# Tuning a minibinder against dihydrofolate reductase

Our target is a bacterial dihydrofolate reductase: MRRNRPRISLIAAMADNRVIGQGNRLPWHLPADLRHFKALTVGKPIIMGRRTWESLPGLLPDRPHIVVTRNPAYRAEGCTVVHSVEEALAAAGDVPEVMIVGGADFYAEMLPHADRIYLTLVHAQLEGDAFFPEYDPAEWEQVEREDHAPDERNPCPYSFITLQRSAARA

We start from this 75-residue minibinder: MSEEFLERLKASLDESGYDIEVLDAGDNTLKVEVFLQVGMAYMQMFVEVPVSPDDSVEEVAEKIREKVEEILSRR

In silico complex, binder last:
Amino acid sequence: MRRNRPRISLIAAMADNRVIGQGNRLPWHLPADLRHFKALTVGKPIIMGRRTWESLPGLLPDRPHIVVTRNPAYRAEGCTVVHSVEEALAAAGDVPEVMIVGGADFYAEMLPHADRIYLTLVHAQLEGDAFFPEYDPAEWEQVEREDHAPDERNPCPYSFITLQRSAARA
Amino acid sequence: MSEEFLERLKASLDESGYDIEVLDAGDNTLKVEVFLQVGMAYMQMFVEVPVSPDDSVEEVAEKIREKVEEILSRR
Repeated sequence: MRRNRPRISLIAAMADNRVIGQGNRLPWHLPADLRHFKALTVGKPIIMGRRTWESLPGLLPDRPHIVVTRNPAYRAEGCTVVHSVEEALAAAGDVPEVMIVGGADFYAEMLPHADRIYLTLVHAQLEGDAFFPEYDPAEWEQVEREDHAPDERNPCPYSFITLQRSAARA
Repeated sequence: MSEEFLERLKASLDESGYDIEVLDAGDNTLKVEVFLQVGMAYMQMFVEVPVSPDDSVEEVAEKIREKVEEILSRR
């Protein structure tokens, strides 16, 4: 019986060398990924570390925000603040899927628990100081892929990829 | 509101880092969805502004920018 365990999905954009950030900024401009992120997350709980919440200028519409921190006094208006992964899943409730939205350390913490990764590859090699965690490709099956050429608003080629954890190793 | 006007509006807002999608262009109002990047975070919001036939592209763009800034400052 599976009463309280949603599918745990990571969602991230990264360069070909796994860079997800440089100096607290994204090193690319890709409006298509912002739209893709909305499409995948709207209506679902989003779970993030404290630093990711603090980088948001406010709440994203139509998505419950759950912030995970070890600080018992931490407060975040409009968010549910929790102190463990177990508490985060309990706070999400009886939902089909929760979305892990970063940052780098939290992706690394959550990757062993994840059932899916929604990954945007920005096809460039970029300098950066934040990285998506390495994952074992034998544990993950690519179940969807959309390749996109650059256009006027999206100057890099990019791909939307869905990885699913192989059943034999979950 | 003409297709050319909307394309110029989108271009003006893109220069500010705002990607928009028009949701409704009524008689006196324009409703848009605004997508923007703040640092490493993605942000998205709904903005409705008053419009008139005499507004320039830049006047409408400024109304949208001001509303975005207003929404962001409430947090």

Let's look at the site. The target offers a nonpolar surface around L26, L34 and F37, a loop running from P57 to P61, and the positive charges of R35, K38, R63 and R153. The binder meets these mainly with three strands, helped by two helices.

All structures and binding outcomes here are computed, not measured. In each round, we compare a variant with the best design so far, the incumbent.

## Round 1: D14N

For D14N, the predicted call is worse. In the binder's first helix, D14 forms a salt bridge with target R153. Asparagine is similar in size but uncharged, so the missing charge is a plausible cause. The variant cannot be placed reliably on the target, so its contacts are unknown. We keep the starting design.

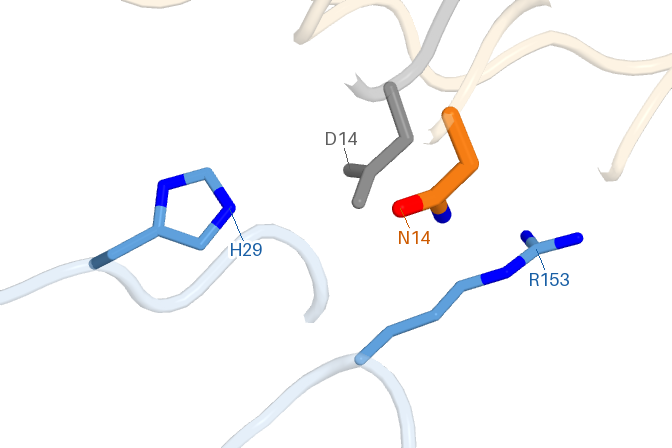
Here is D14N beside target H29 and R153, with the old side chain gray, the new one orange and target residues blue. These views use one predicted model apiece and draw its polar contacts as dashes; the text goes by what most predictions agree on, which may be fewer bonds.

## Round 2: A11D and Q44D

Next comes the variant with A11D and Q44D, and the computed verdict is a greatly improved binder. In the first helix, A11 has no stable partner, whereas D11 forms a salt bridge with target R153, despite the target's acidic E152 nearby. On the third strand, D44 turns a hydrogen bond with target R63 into a salt bridge.

Their neighbors adjust too. Binder E7 and K10 reach R153, D14 and D19 give up their bridges to it, and D14 hydrogen-bonds to target H29. Both new acids seem to suit this basic site, but we cannot divide the credit. This becomes the incumbent.

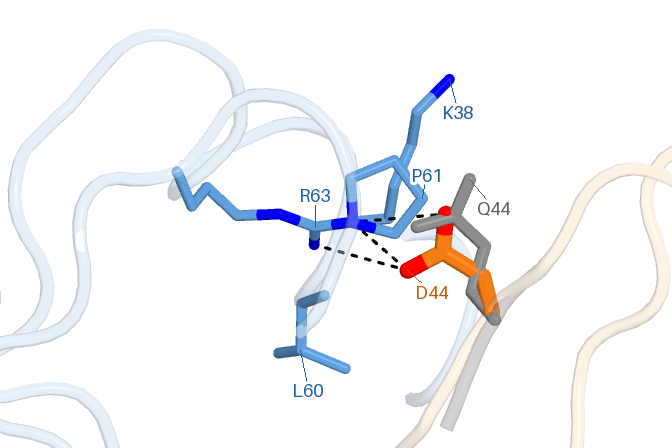
Q44D is shown with target K38, L60, P61 and R63.

## Round 3: L36K and R75Q

We make two changes, L36K and R75Q, and predicted binding declines sharply. On the binder's second strand, residue 36 only grazes target L34 either way. At the binder's end, Q75 keeps target P57 and trades W53 for G58. Binder M40, M43 and F46 also lose some packing. Perhaps lysine disturbs the binder's own nonpolar packing, though neither change is isolated. We discard both.

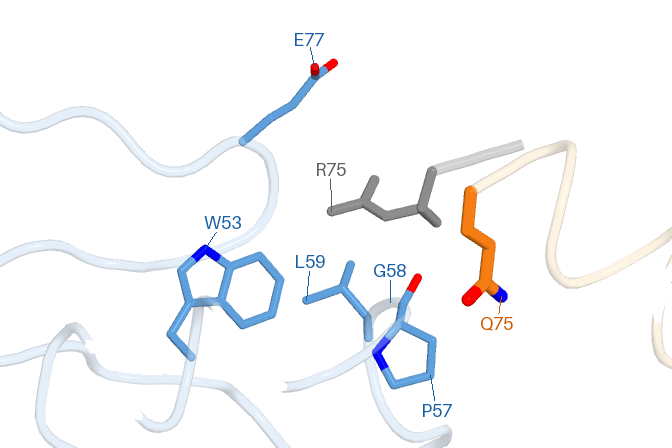
R75Q is shown with target W53, P57, G58, L59 and E77.

## Round 4: D14N

With D14N now made on the new incumbent, modelled engagement of the target wanes. Asparagine still rests against target R153, but the hydrogen bond to target H29 disappears. The same change has now hurt in two backgrounds, which suggests that this position prefers a carboxylate. D14 stays.

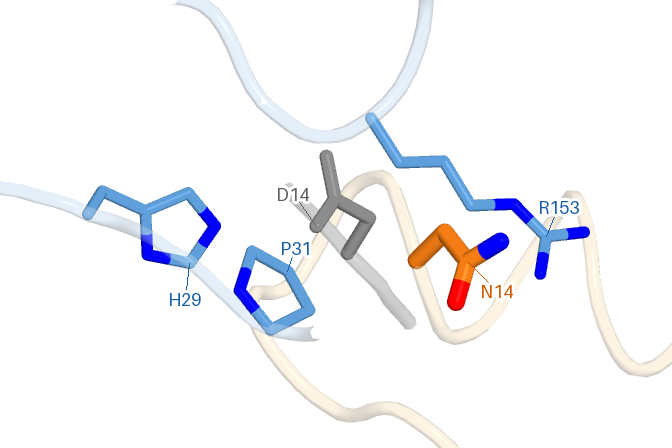
D14N is shown with target H29, P31 and R153.

## Round 5: I20Q

Grafting I20Q onto the incumbent greatly loosens its predicted grip. This first-strand residue hydrogen-bonds to target R35 through its backbone, and that bond survives. Farther away, the salt bridges to target R153 shift from binder E7 and D11 to D14 and D19. Isoleucine may help hold the binder's helix against its sheet, a job glutamine would do poorly. We keep I20.

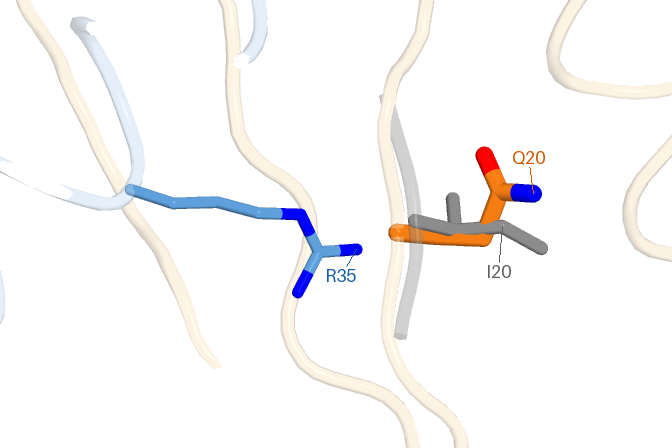
I20Q is shown with target R35.

## Round 6: D44W

For D44W, the computed call is far worse. Tryptophan spreads across target F37, K38, L60, P61 and R63, but gives up the salt bridge with R63. Meanwhile, binder M43 loses target G58 and L60, and binder F46 loses P61. The bulky ring probably makes its contacts at its neighbors' expense. D44 stays.

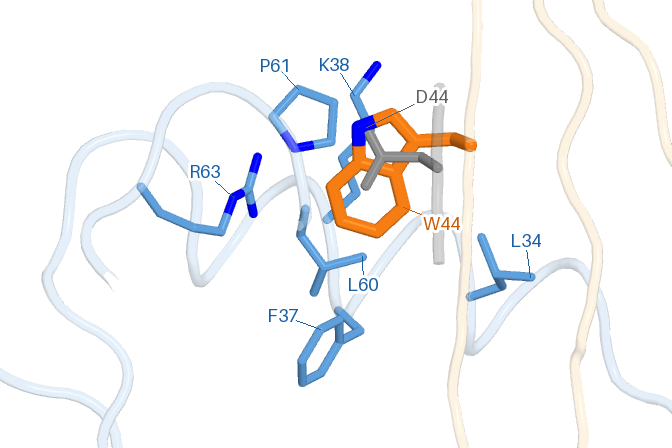
D44W is shown with target L34, F37, K38, L60, P61 and R63.

## Round 7: M43Y

Our next entry is M43Y, and the predicted verdict is an improved binder. On the third strand, tyrosine preserves methionine's packing against target P57, G58 and L60, and adds a hydrogen bond to the backbone of target L59. A ring with a polar tip seems well suited to a loop offering both nonpolar surface and backbone partners.

There are costs: binder M40 loses its backbone bond to target N24, and binder A41 leaves target L56. Still, we carry Y43 forward.

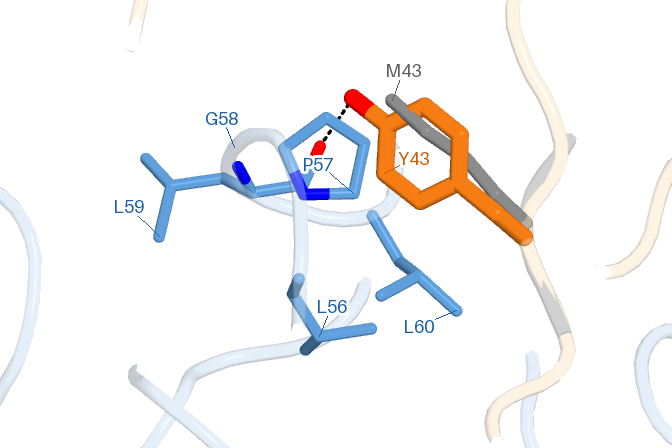
M43Y is shown with target L56, P57, G58, L59 and L60.

## Round 8: Y42L and R75W

We make Y42L and R75W together, and the outcome is a decline in predicted binding. On the third strand, Y42 lies against target L26, D33, L34 and F37 and hydrogen-bonds to W28 and D33. Leucine retains only L34 and F37, and binder G39 loses its backbone bond to target L26.

At the binder's end, W75 adds target W53 and G58 to its contacts. The losses around position 42 may outweigh that gain, but either change could be responsible. Neither is kept.

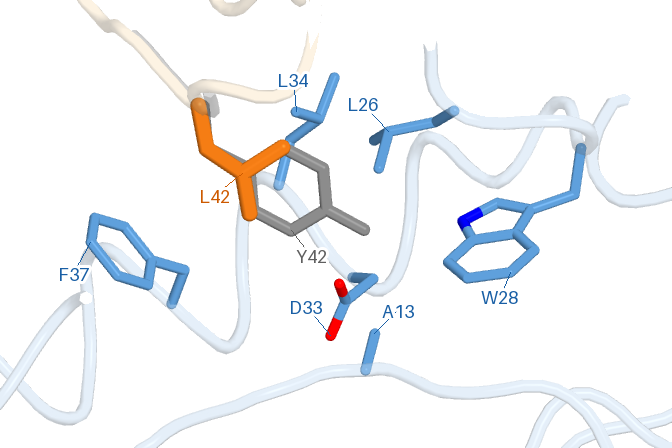
Y42L is shown with target A13, L26, W28, D33, L34 and F37.

## Round 9: G17K and Q37A

With G17K and Q37A, modelled engagement intensifies. In a binder loop, glycine hardly reaches target H29, while lysine lies against it. On the second strand, alanine gives up glutamine's packing with target L26 and just brushes L26 and L34. The gain could come from the new contact, from removing a polar group beside nonpolar residues, or both. The pair joins the incumbent.

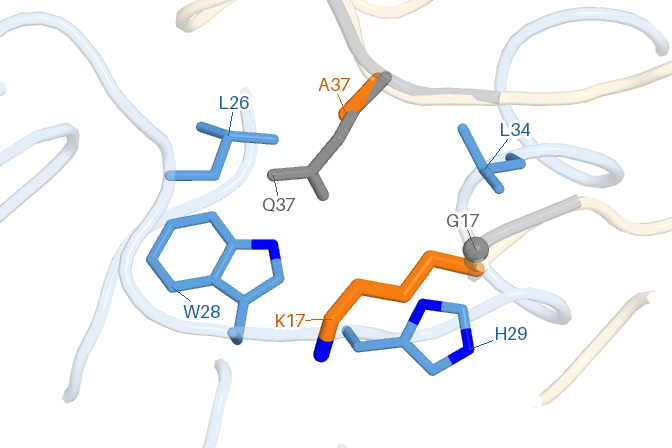
Q37A and G17K are shown with target L26, W28, H29 and L34.

## Round 10: Y42P and D44N

Grafting Y42P and D44N onto the incumbent leaves its predicted grip about the same. Proline keeps target L34 and F37 but loses tyrosine's other contacts, including its hydrogen bonds. Asparagine replaces the salt bridge to target R63 with a hydrogen bond and touches target K38.

Proline usually suits strands poorly, and the contacts don't explain why these losses cost so little. The incumbent stands.

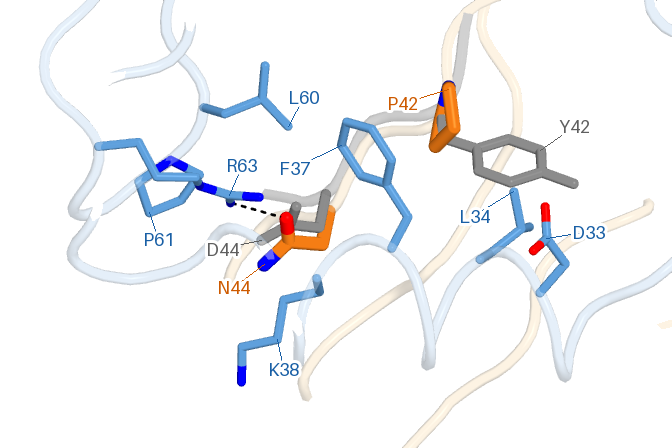
Y42P and D44N are shown with target D33, L34, F37, K38, L60, P61 and R63.

## Round 11: E7H

For E7H, the predicted call is no real difference. This first-helix position exchanges its salt bridge with target R153 for a backbone hydrogen bond. Binder D11 still pairs with that arginine, which may make the glutamate dispensable. We stay with E7.

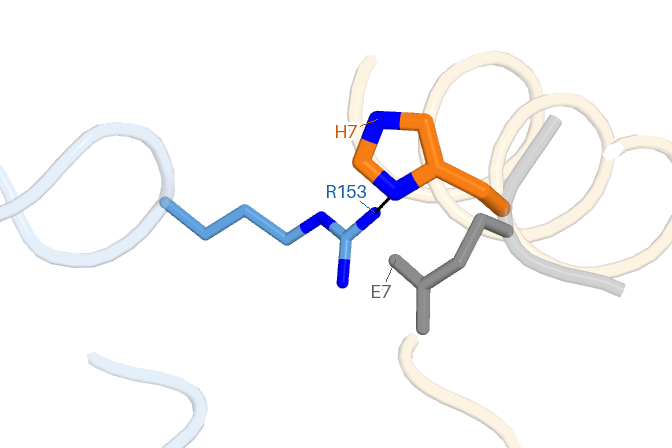
E7H is shown with target R153.

## Round 12: E21R and D44P

Now take E21R with D44P, where the computed verdict is a severely impaired binder. In the incumbent, E21 on the first strand pairs with target R35, and D44 pairs with target R63. No dependable arrangement emerges for the variant, so we can only infer the cause. Both acids are gone, arginine could repel R35, and proline could distort the third strand. We drop the pair.

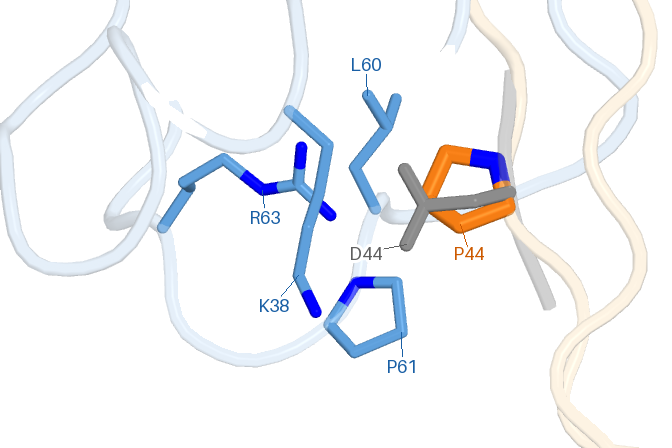
D44P is laid onto the earlier design's pose, with target K38, L60, P61 and R63.

## Round 13: M45I

We make the change M45I, and expected binding is essentially unchanged. On the third strand, methionine has no lasting target contact, and isoleucine only skims target P61. Binder A41 regains target L56, while binder Y43 loses its hydrogen bond to target L59. These shifts may offset each other, or that bond may matter little by itself. M45 stays.

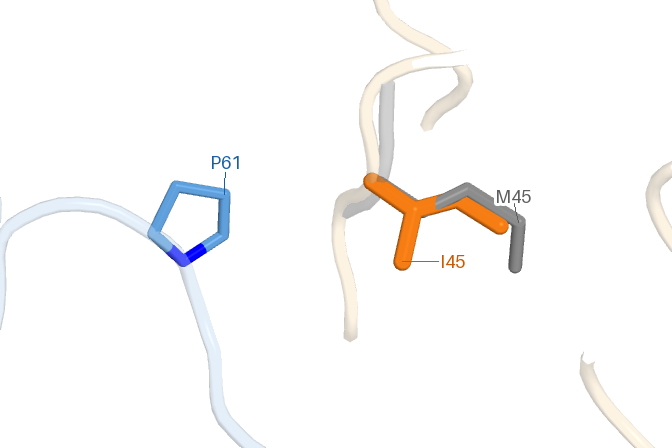
M45I is shown with target P61.

## Round 14: K10D and I20Y

With K10D and I20Y, predicted engagement falls steeply. In the first helix, D10 replaces a like-charge encounter with target R153 by a salt bridge, and Y20 keeps the backbone bond to target R35. However, binder E7 loses its bridge to R153, and binder D14 and K17 lose their hold on target H29.

As in round 5, replacing isoleucine may disturb how the helix sits, although K10D could share the blame. We keep neither.

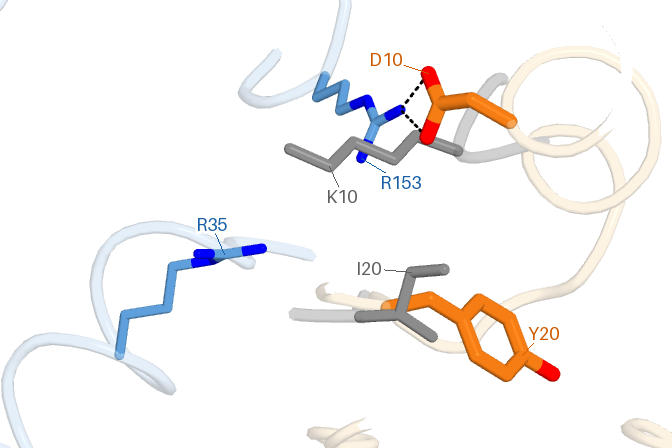
K10D and I20Y are shown with target R35 and R153.

## Round 15: R75M

Grafting R75M onto the incumbent leaves its modelled grip much as it was. The binder's terminal arginine scarcely meets target S55, while methionine settles against S55, L56 and P57. Extra contact at a chain end may be too mobile to add much. R75 stays.

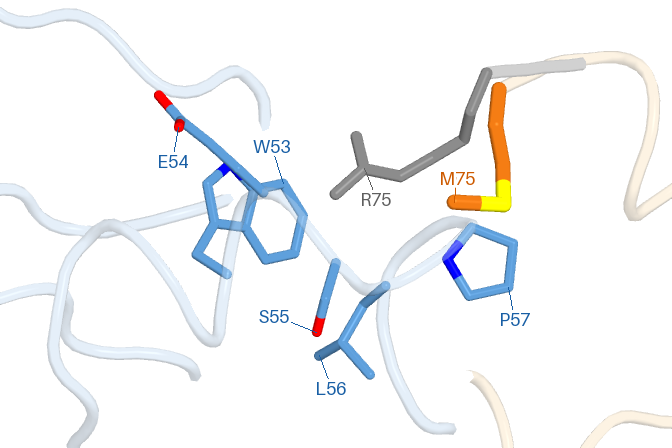
R75M is shown with target W53, E54, S55, L56 and P57.

## What this target wants

The best design is the incumbent from round 9, predicted to bind far better than the start. It carries A11D, G17K, Q37A, M43Y and Q44D: MSEEFLERLKDSLDESKYDIEVLDAGDNTLKVEVFLAVGMAYYDMFVEVPVSPDDSVEEVAEKIREKVEEILSRR

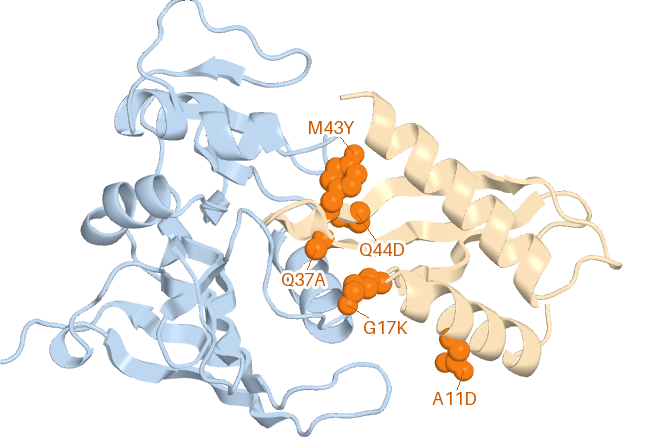
The final complex has the target pale blue, the binder pale orange, and side chains that differ from the start as orange spheres.

The predictions favor acids facing the target's basic residues. Binder E7 and D11 meet R153, D19 and E21 meet R35, E33 meets K38, and D44 meets R63. These need not matter equally: D14, beside target H29, is preferred over asparagine, whereas position 7 tolerates histidine. Position 44 appears to suit a small polar side chain.

Nonpolar side chains carry much of the remaining interface, with binder F35 against target L34, M40 around target I20 to R25, and V38, F46 and L72 along the target's P57 to P61 loop. None of these is varied here. Against that loop, tyrosine at binder position 43 is the one individually supported gain, while K17 and A37 are favored as a pair. Binder Y42 makes extensive contacts, though round 10 suggests it is not indispensable.

Finally, the predictions favor keeping binder I20 and avoiding bulk at position 44. They also disfavor the pairs L36K with R75Q, Y42L with R75W, and E21R with D44P. Added contact alone is a poor guide, so judge a change by what happens to its neighbors as well.